# Fitting a Nanobody to the TipAS Antibiotic-Recognition Domain

The most distinctive feature of this site is a tryptophan, the next-to-last residue of the target chain, in a loop where a binder can reach its broad aromatic face. The target is the TipAS antibiotic-recognition domain protein from Micrococcales, and the binder is a nanobody. Every structure and every effect on binding described here was computed from models, not measured, so each should be read as a prediction.

Target sequence: MSRADWAAAKQNLDDVEHALVEAFTQGVKPGSAEANALADWHRASLFYFDVTPAKHVILARGYVEDARFTEHYEKLAEGLAPWLRDIITENARAYGVNPETVTWG

Starting nanobody: QVQLVESGGGLVQPGGSLRLSCAASGSVSSFFLVGWYRQAPGEQRESVASMRSSGTTDYADSVKGRFTISRDNAKNTVALQMNSLKPEDTAVYYCHAVSFEGGILFEYWGQGTQVTVSS

Co-folded model of the target and the binder:
Amino acid sequence: MSRADWAAAKQNLDDVEHALVEAFTQGVKPGSAEANALADWHRASLFYFDVTPAKHVILARGYVEDARFTEHYEKLAEGLAPWLRDIITENARAYGVNPETVTWG
Amino acid sequence: QVQLVESGGGLVQPGGSLRLSCAASGSVSSFFLVGWYRQAPGEQRESVASMRSSGTTDYADSVKGRFTISRDNAKNTVALQMNSLKPEDTAVYYCHAVSFEGGILFEYWGQGTQVTVSS
Repeated sequence: MSRADWAAAKQNLDDVEHALVEAFTQGVKPGSAEANALADWHRASLFYFDVTPAKHVILARGYVEDARFTEHYEKLAEGLAPWLRDIITENARAYGVNPETVTWG
Repeated sequence: QVQLVESGGGLVQPGGSLRLSCAASGSVSSFFLVGWYRQAPGEQRESVASMRSSGTTDYADSVKGRFTISRDNAKNTVALQMNSLKPEDTAVYYCHAVSFEGGILFEYWGQGTQVTVSS
């Protein structure tokens, strides 16, 4: 991956994170069409490998379970990490994924 | 830069046990997730076991109760204890890790170690 490709990928991630903060601040509910679109965009921004909705749920748990990952999102907005976990989880349900039984496979 | 090196594969009879080990070289900071995949000839690579940084584990249904993943952070190693092995467990086993830095995910794979379960 070139330096230009890295810069573009980081900018896209920054853009989706800004949009997540705006939606969270406006009270967008997990499971809504707007939340699902944001979850899809966030999942696509994880560009080093193909992230399925099931893998995205596993990642979302990490955003709440691991203080270092939690800190990344909480510095953007207080309460963002658990809200992000919730919108990802509900979006995965819309794809027919059962969040209670997902594996990293 | 992270490199993963597997060891412990081999030939074993049905019902036997093997312990796979994965050594991480280079700077091992905090992996978001570590795990094991396997691939049999002509099949897709599948996840076998994973462990999140919290210590929470997940297993494929086909190995639950028989395989145990563990992690030694001081030694930068991940292990897979495989008990009650069956011929269908025959595959190349790959160590796998995901790291998270500034919102960006990085994925690492080992070269694989062969496990053969045959009478």

Residues are numbered sequentially along each chain shown, not by an antibody scheme. In the starting model, the binder's L33, Y37, H96 and V98 met the target's W104. F32 lay against I58, L59, G62 and F69 of the target, F100 against F69 and H72, and I104, L105 and F106 covered a patch including L13, L46 and Y48. Around this greasy core sat polar contacts: the binder's R52 and S54 with target E65, S53 with D66, and S30 with R68.

## E107L

Mutant: E107L; classification: affinity-neutral, by prediction. Residue 107, in CDR3, rested on the target's F49 as glutamate and did so again as leucine. Elsewhere, H96 lost its packing on W104 while the backbone of S30 gained a hydrogen bond to R68. The unchanged F49 contact probably explains the small effect. The starting design remained the best.

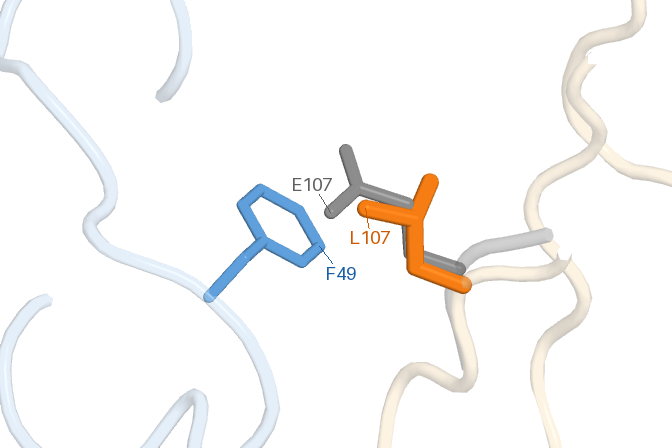
Close-up of E107L, with the old side chain in gray, the new one in orange and the target's F49 in blue. In every panel, a dashed line is a polar contact in that particular model; the discussion ignores those that don't recur across predictions.

## L33F

The L33F substitution, within the binding region of the binder, was predicted to disfavor binding to the target. L33, in CDR1, had packed on W104; the model could not settle the phenylalanine in any reliable position. The larger ring may simply not fit the space that leucine filled. The starting design was kept.

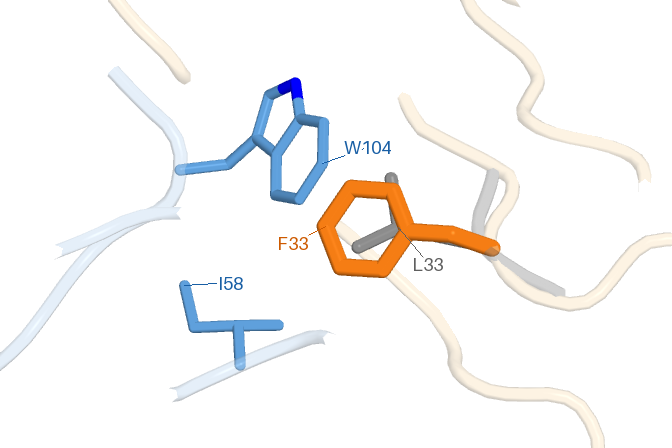
Close-up of L33F beside the target's I58 and W104.

## F32Q with L33F

Due to F32Q and L33F together, the predicted interaction was undermined. F32, also in CDR1, had covered the target's I58, L59, G62 and F69, and neither new side chain was placed with confidence. Glutamine's polar amide is a likely poor match for that greasy surface, but L33F was also present, so the loss cannot be assigned to either substitution. The starting design still stood.

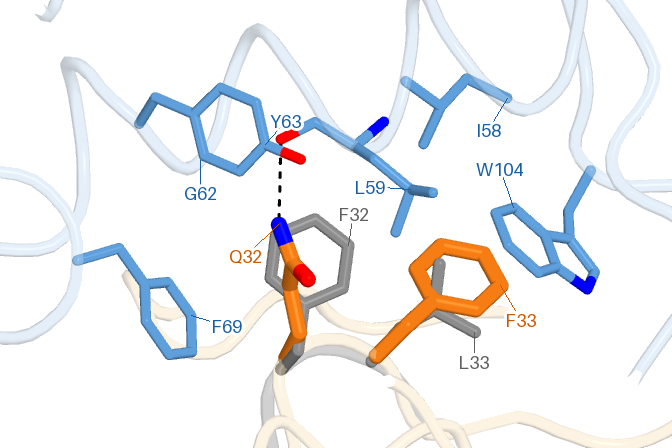
Close-up of F32Q and L33F, with the target's I58, L59, G62, Y63, F69 and W104.

## F32N with S99R

Predicted binding of the target by this binder after F32N and S99R deteriorated. Asparagine replaced the phenylalanine that had covered I58, L59, G62 and F69, while S99, in CDR3, had made no steady contact to lose. Neither replacement took up a dependable position. Asparagine is short and polar, which probably suits a nonpolar surface badly, though the arginine may have contributed. The starting design was retained.

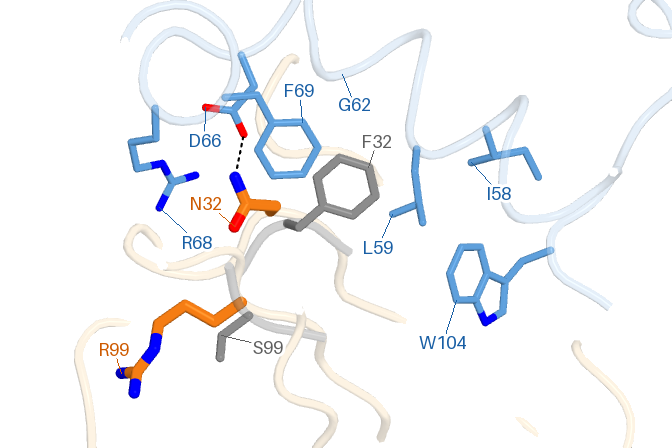
Close-up of F32N and S99R, with the target's I58, L59, G62, D66, R68, F69 and W104.

## Y59L

Y59L in the binder was expected to leave affinity for the target intact. Residue 59, at the end of CDR2, had no steady contact with the target as tyrosine and none as leucine. A position this far out of the interface would be expected to matter little. The starting design remained the reference.

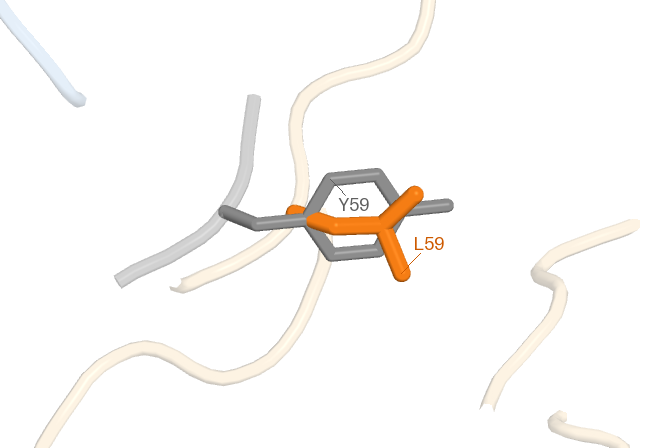
Close-up of Y59L, where no target residue is close enough to be drawn.

## F32Y with S99R

It was F32Y with S99R that was evaluated next, and the resulting binder was predicted to be looser than the best design so far. Tyrosine keeps the aromatic ring of F32 but adds a hydroxyl, and the model gave no trustworthy placement for it or for the arginine. That polar group may be unwelcome near I58, L59 and F69, although S99R again clouds the reading. The starting design went forward.

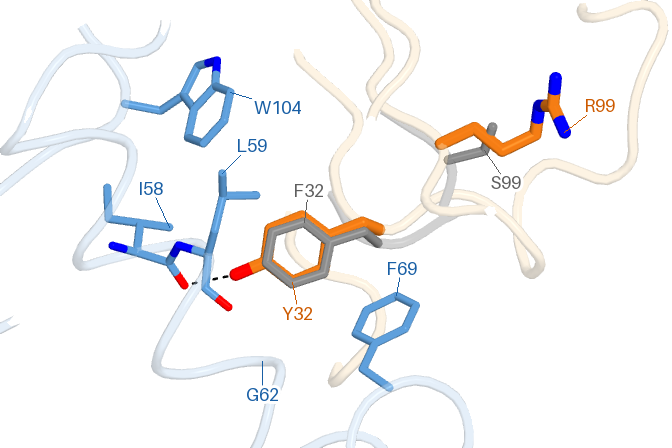
Close-up of F32Y and S99R, with the target's I58, L59, G62, F69 and W104.

## L33R with S53R

Mutant: L33R and S53R; classification: affinity-reducing, by prediction. L33 had packed on W104, and S53, in CDR2, had hydrogen-bonded to the target's D66. Neither arginine could be positioned reliably. A charged chain in place of leucine probably gives up nonpolar contact, but the two substitutions were not separated. The starting design held its place.

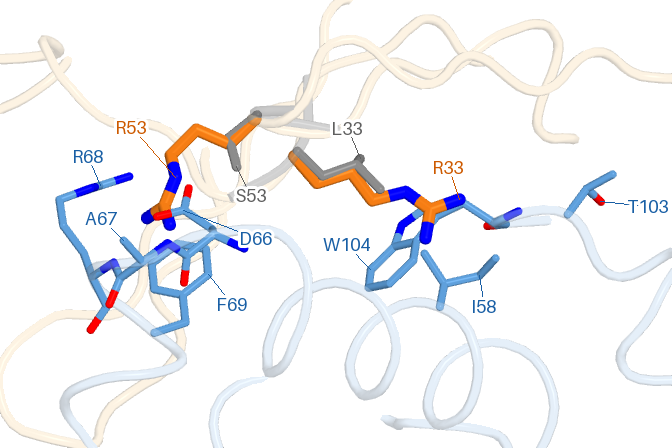
Close-up of L33R and S53R, laid onto the earlier design's pose, with the target's I58, D66, A67, R68, F69, T103 and W104.

## F32K

F32K, within the binding region of the binder, was predicted to disfavor binding to the target. This mutant changed residue 32 alone. Lysine replaced the ring that had covered I58, L59, G62 and F69, and its own position was uncertain. Setting a positive charge against a largely nonpolar surface is the likely cost. The starting design was still the best.

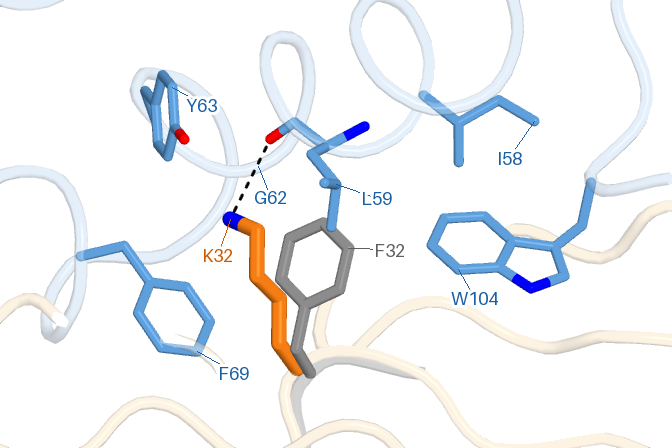
Close-up of F32K, with the target's I58, L59, G62, Y63, F69 and W104.

## R52N with G102S

Due to R52N and G102S, the predicted interaction was left essentially undisturbed. In CDR2, R52 had formed a salt bridge with the target's E65 and packed on I58 and R61, despite sharing R61's positive charge. N52 kept a hydrogen bond to E65. In CDR3, the backbone of G102 had hydrogen-bonded to K10; S102 made only slight contacts with K10, L13 and H72. The surviving polar link to E65 may have softened the loss, and relief from R61's like charge may have helped. The starting design was not replaced.

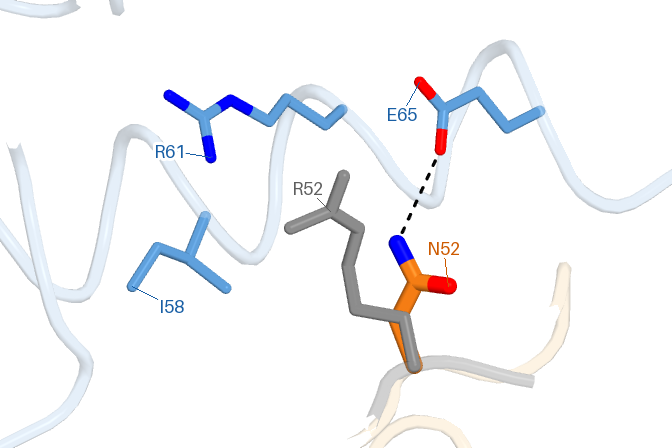
Close-up of R52N, with the target's I58, R61 and E65.

## S54E with G103K

Predicted binding of the target by this binder after S54E and G103K deteriorated. S54, in CDR2, had hydrogen-bonded to E65, and G103, in CDR3, had lightly touched L13, L46 and H72. Neither new side chain had a well-defined position. Glutamate would bring a negative charge towards the target's E65, a plausible source of repulsion, but lysine's bulk at a glycine position could matter equally. The starting design carried on.

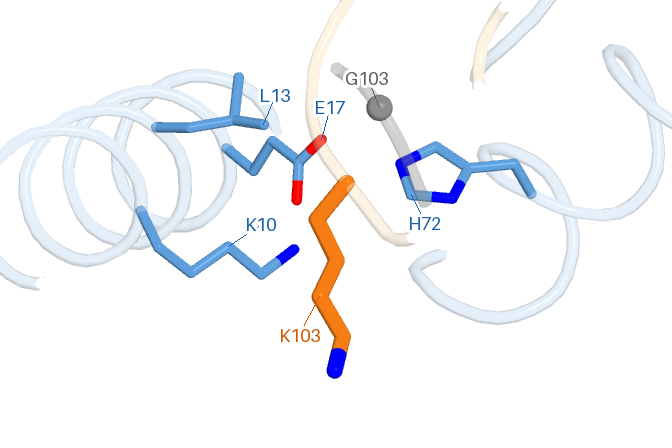
Close-up of G103K, laid onto the earlier design's pose, with the target's K10, L13, E17 and H72.

## F32M

F32M in the binder was expected to raise affinity for the target, and by a large margin. M32 packed on L59, G62, Y63 and F69, giving up I58 and gaining Y63. The neighboring F100 also picked up Y63 and Y73. Methionine is nonpolar like phenylalanine but flexible, which may let it follow this surface more closely. This mutant became the best design so far.

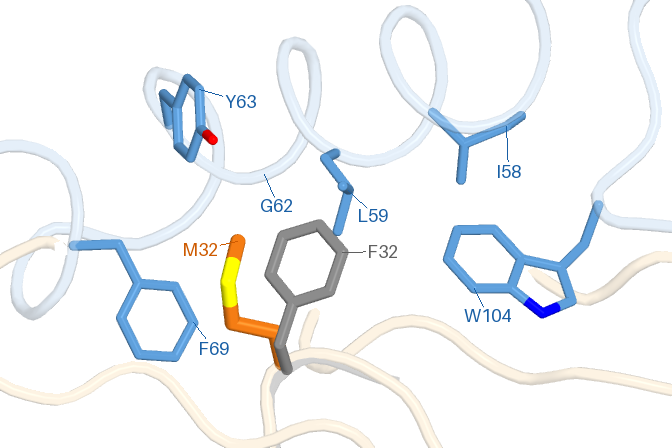
Close-up of F32M, with the target's I58, L59, G62, Y63, F69 and W104.

## G103N

It was G103N that was evaluated on the F32M design, and the resulting binder was predicted to be a far looser binder than the best design so far. N103 still brushed L13, L46 and H72, but the slight contact with E17 went. H96 and E107 gained hydrogen bonds to W104, while Y37 lost its own, R52 lost I58 and F100 lost H72. A side chain where glycine had none may have disturbed the surrounding packing. The F32M design stayed in front.

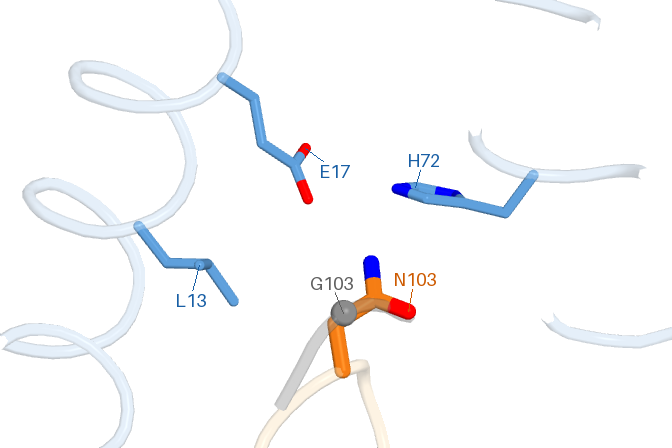
Close-up of G103N, with the target's L13, E17 and H72.

## F100Y

Mutant: F100Y; classification: strongly affinity-reducing, by prediction. F100, in CDR3, had packed on the target's Y63, F69, H72 and Y73, and the tyrosine replacing it had no settled position. The added hydroxyl is the only chemical difference, so its size or polarity is the likely problem. The F32M design was kept.

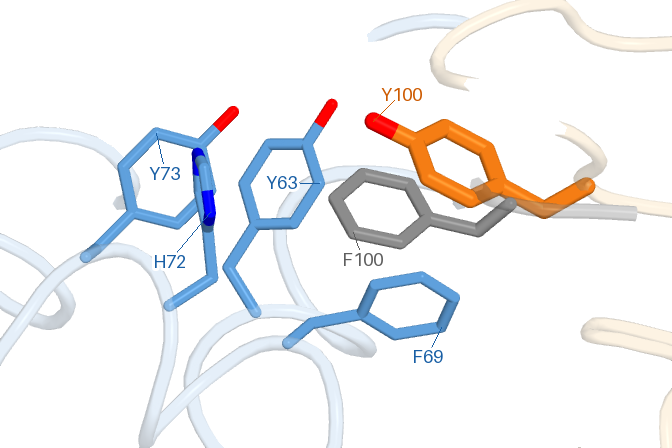
Close-up of F100Y, with the target's Y63, F69, H72 and Y73.

## I104S

I104S, within the binding region of the binder, was predicted to favor binding to the target. I104, in CDR3, had packed on L13 and Y48; S104 kept Y48 and lost L13. Fewer contacts do not explain a gain, and the cause remains open. The substitution was carried forward.

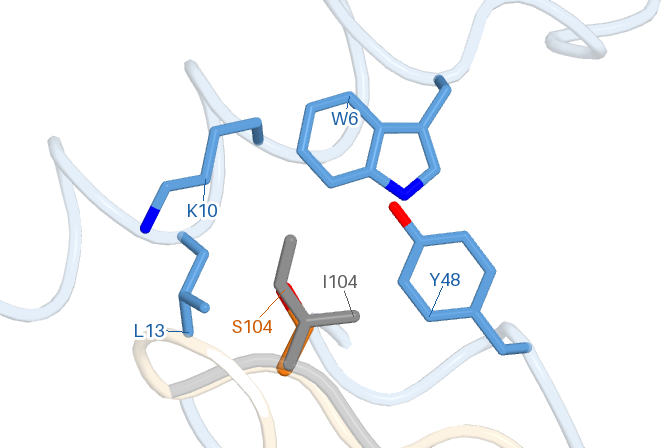
Close-up of I104S, with the target's W6, K10, L13 and Y48.

## S30A with H96Y

Due to S30A and H96Y, the predicted interaction was reinforced. A30, in CDR1, touched R68 and F69 as lightly as S30 had, and Y96, in CDR3, packed on W104 as H96 had. Tyrosine's larger aromatic ring may suit the tryptophan better, but the pair was never split. Both substitutions joined the best design so far.

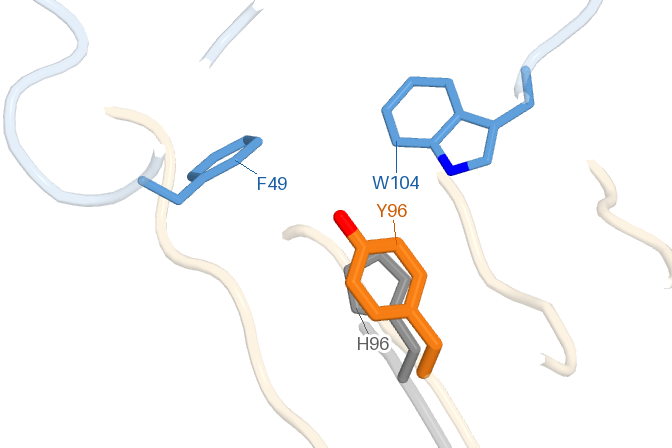
Close-up of H96Y, with the target's F49 and W104.

## S53N with E107A

Predicted binding of the target by this binder after S53N and E107A deteriorated sharply. S53 had hydrogen-bonded to D66 and E107 had packed on F49; neither replacement was confidently placed. Losing the small serine's link to D66 may have hurt, as may trimming residue 107 to alanine, and the two effects cannot be separated. The previous design was retained.

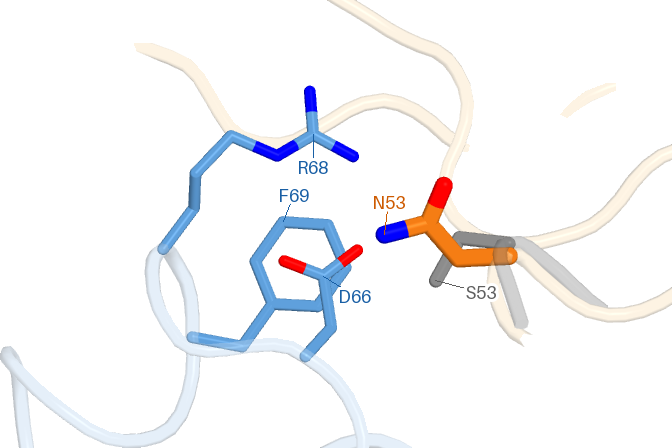
Close-up of S53N, laid onto the earlier design's pose, with the target's D66, R68 and F69.

## F100M with L105F

F100M and L105F in the binder were expected to raise affinity for the target. M100 kept F69, H72 and Y73 but lost Y63. L105 had packed on L46, F49 and L59; F105 packed on H42, L46, F47 and Y63, and its backbone hydrogen-bonded with the backbones of L46 and Y48. Nearby, A30 gained R68, while L33 and V98 gained L59. The larger ring at 105 may fill its pocket better, though the pair was tested only together. Both substitutions were carried forward.

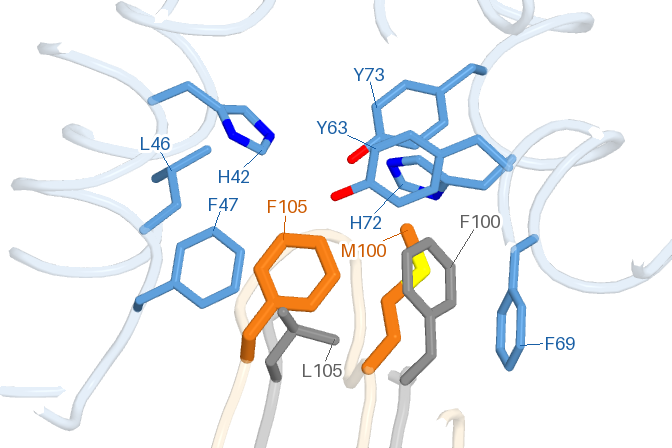
Close-up of L105F and F100M, with the target's H42, L46, F47, Y63, F69, H72 and Y73.

## The final design

This last mutant was the overall best, predicted to bind far better than the starting design. It carries S30A, F32M, H96Y, F100M, I104S and L105F.

Final nanobody: QVQLVESGGGLVQPGGSLRLSCAASGSVSAFMLVGWYRQAPGEQRESVASMRSSGTTDYADSVKGRFTISRDNAKNTVALQMNSLKPEDTAVYYCYAVSMEGGSFFEYWGQGTQVTVSS

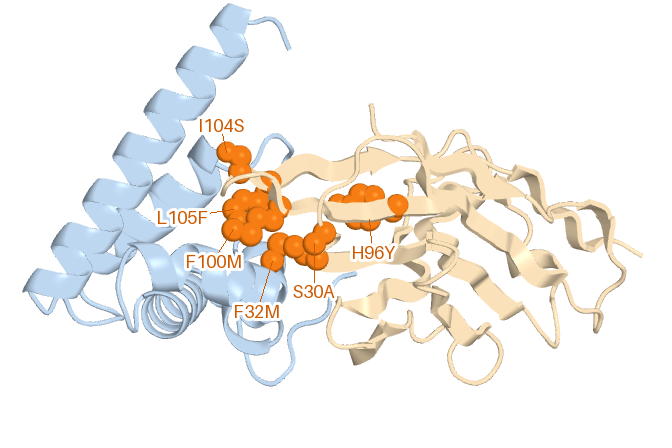
The whole final complex, with the target in pale blue, the binder in pale orange and the side chains that differ from the start as orange spheres.

## What this target wants from a binder

The predictions favor a nonpolar center with small, well-placed polar contacts at its edge. Position 32 carries the clearest lesson: methionine was far better than phenylalanine against L59, Y63 and F69, while lysine alone was worse, and glutamine, asparagine and tyrosine were worse in company with other changes. Position 100 also needs a nonpolar side chain. Tyrosine was strongly disfavored there, and methionine was accepted alongside L105F, which placed a large aromatic over H42, L46, F47 and Y63.

Around W104, the predictions favor leucine at 33, since phenylalanine alone was worse, and an aromatic at 96, where tyrosine arrived in a favorable pair. In the final model, Y37 and D58 add hydrogen bonds to W104.

Glycine at 103 is best left alone: asparagine was strongly disfavored, and lysine failed within a pair. Serines at 53 and 54 look worth keeping for D66 and E65, though their replacements were never tested singly. R52 seems less critical, as asparagine was tolerated alongside G102S. Position 107 accepted leucine, and position 104 favored serine over isoleucine for reasons the contacts do not show.

Above all, avoid charge or added polarity at 32, extra bulk at 33 and 103, and a tyrosine at 100.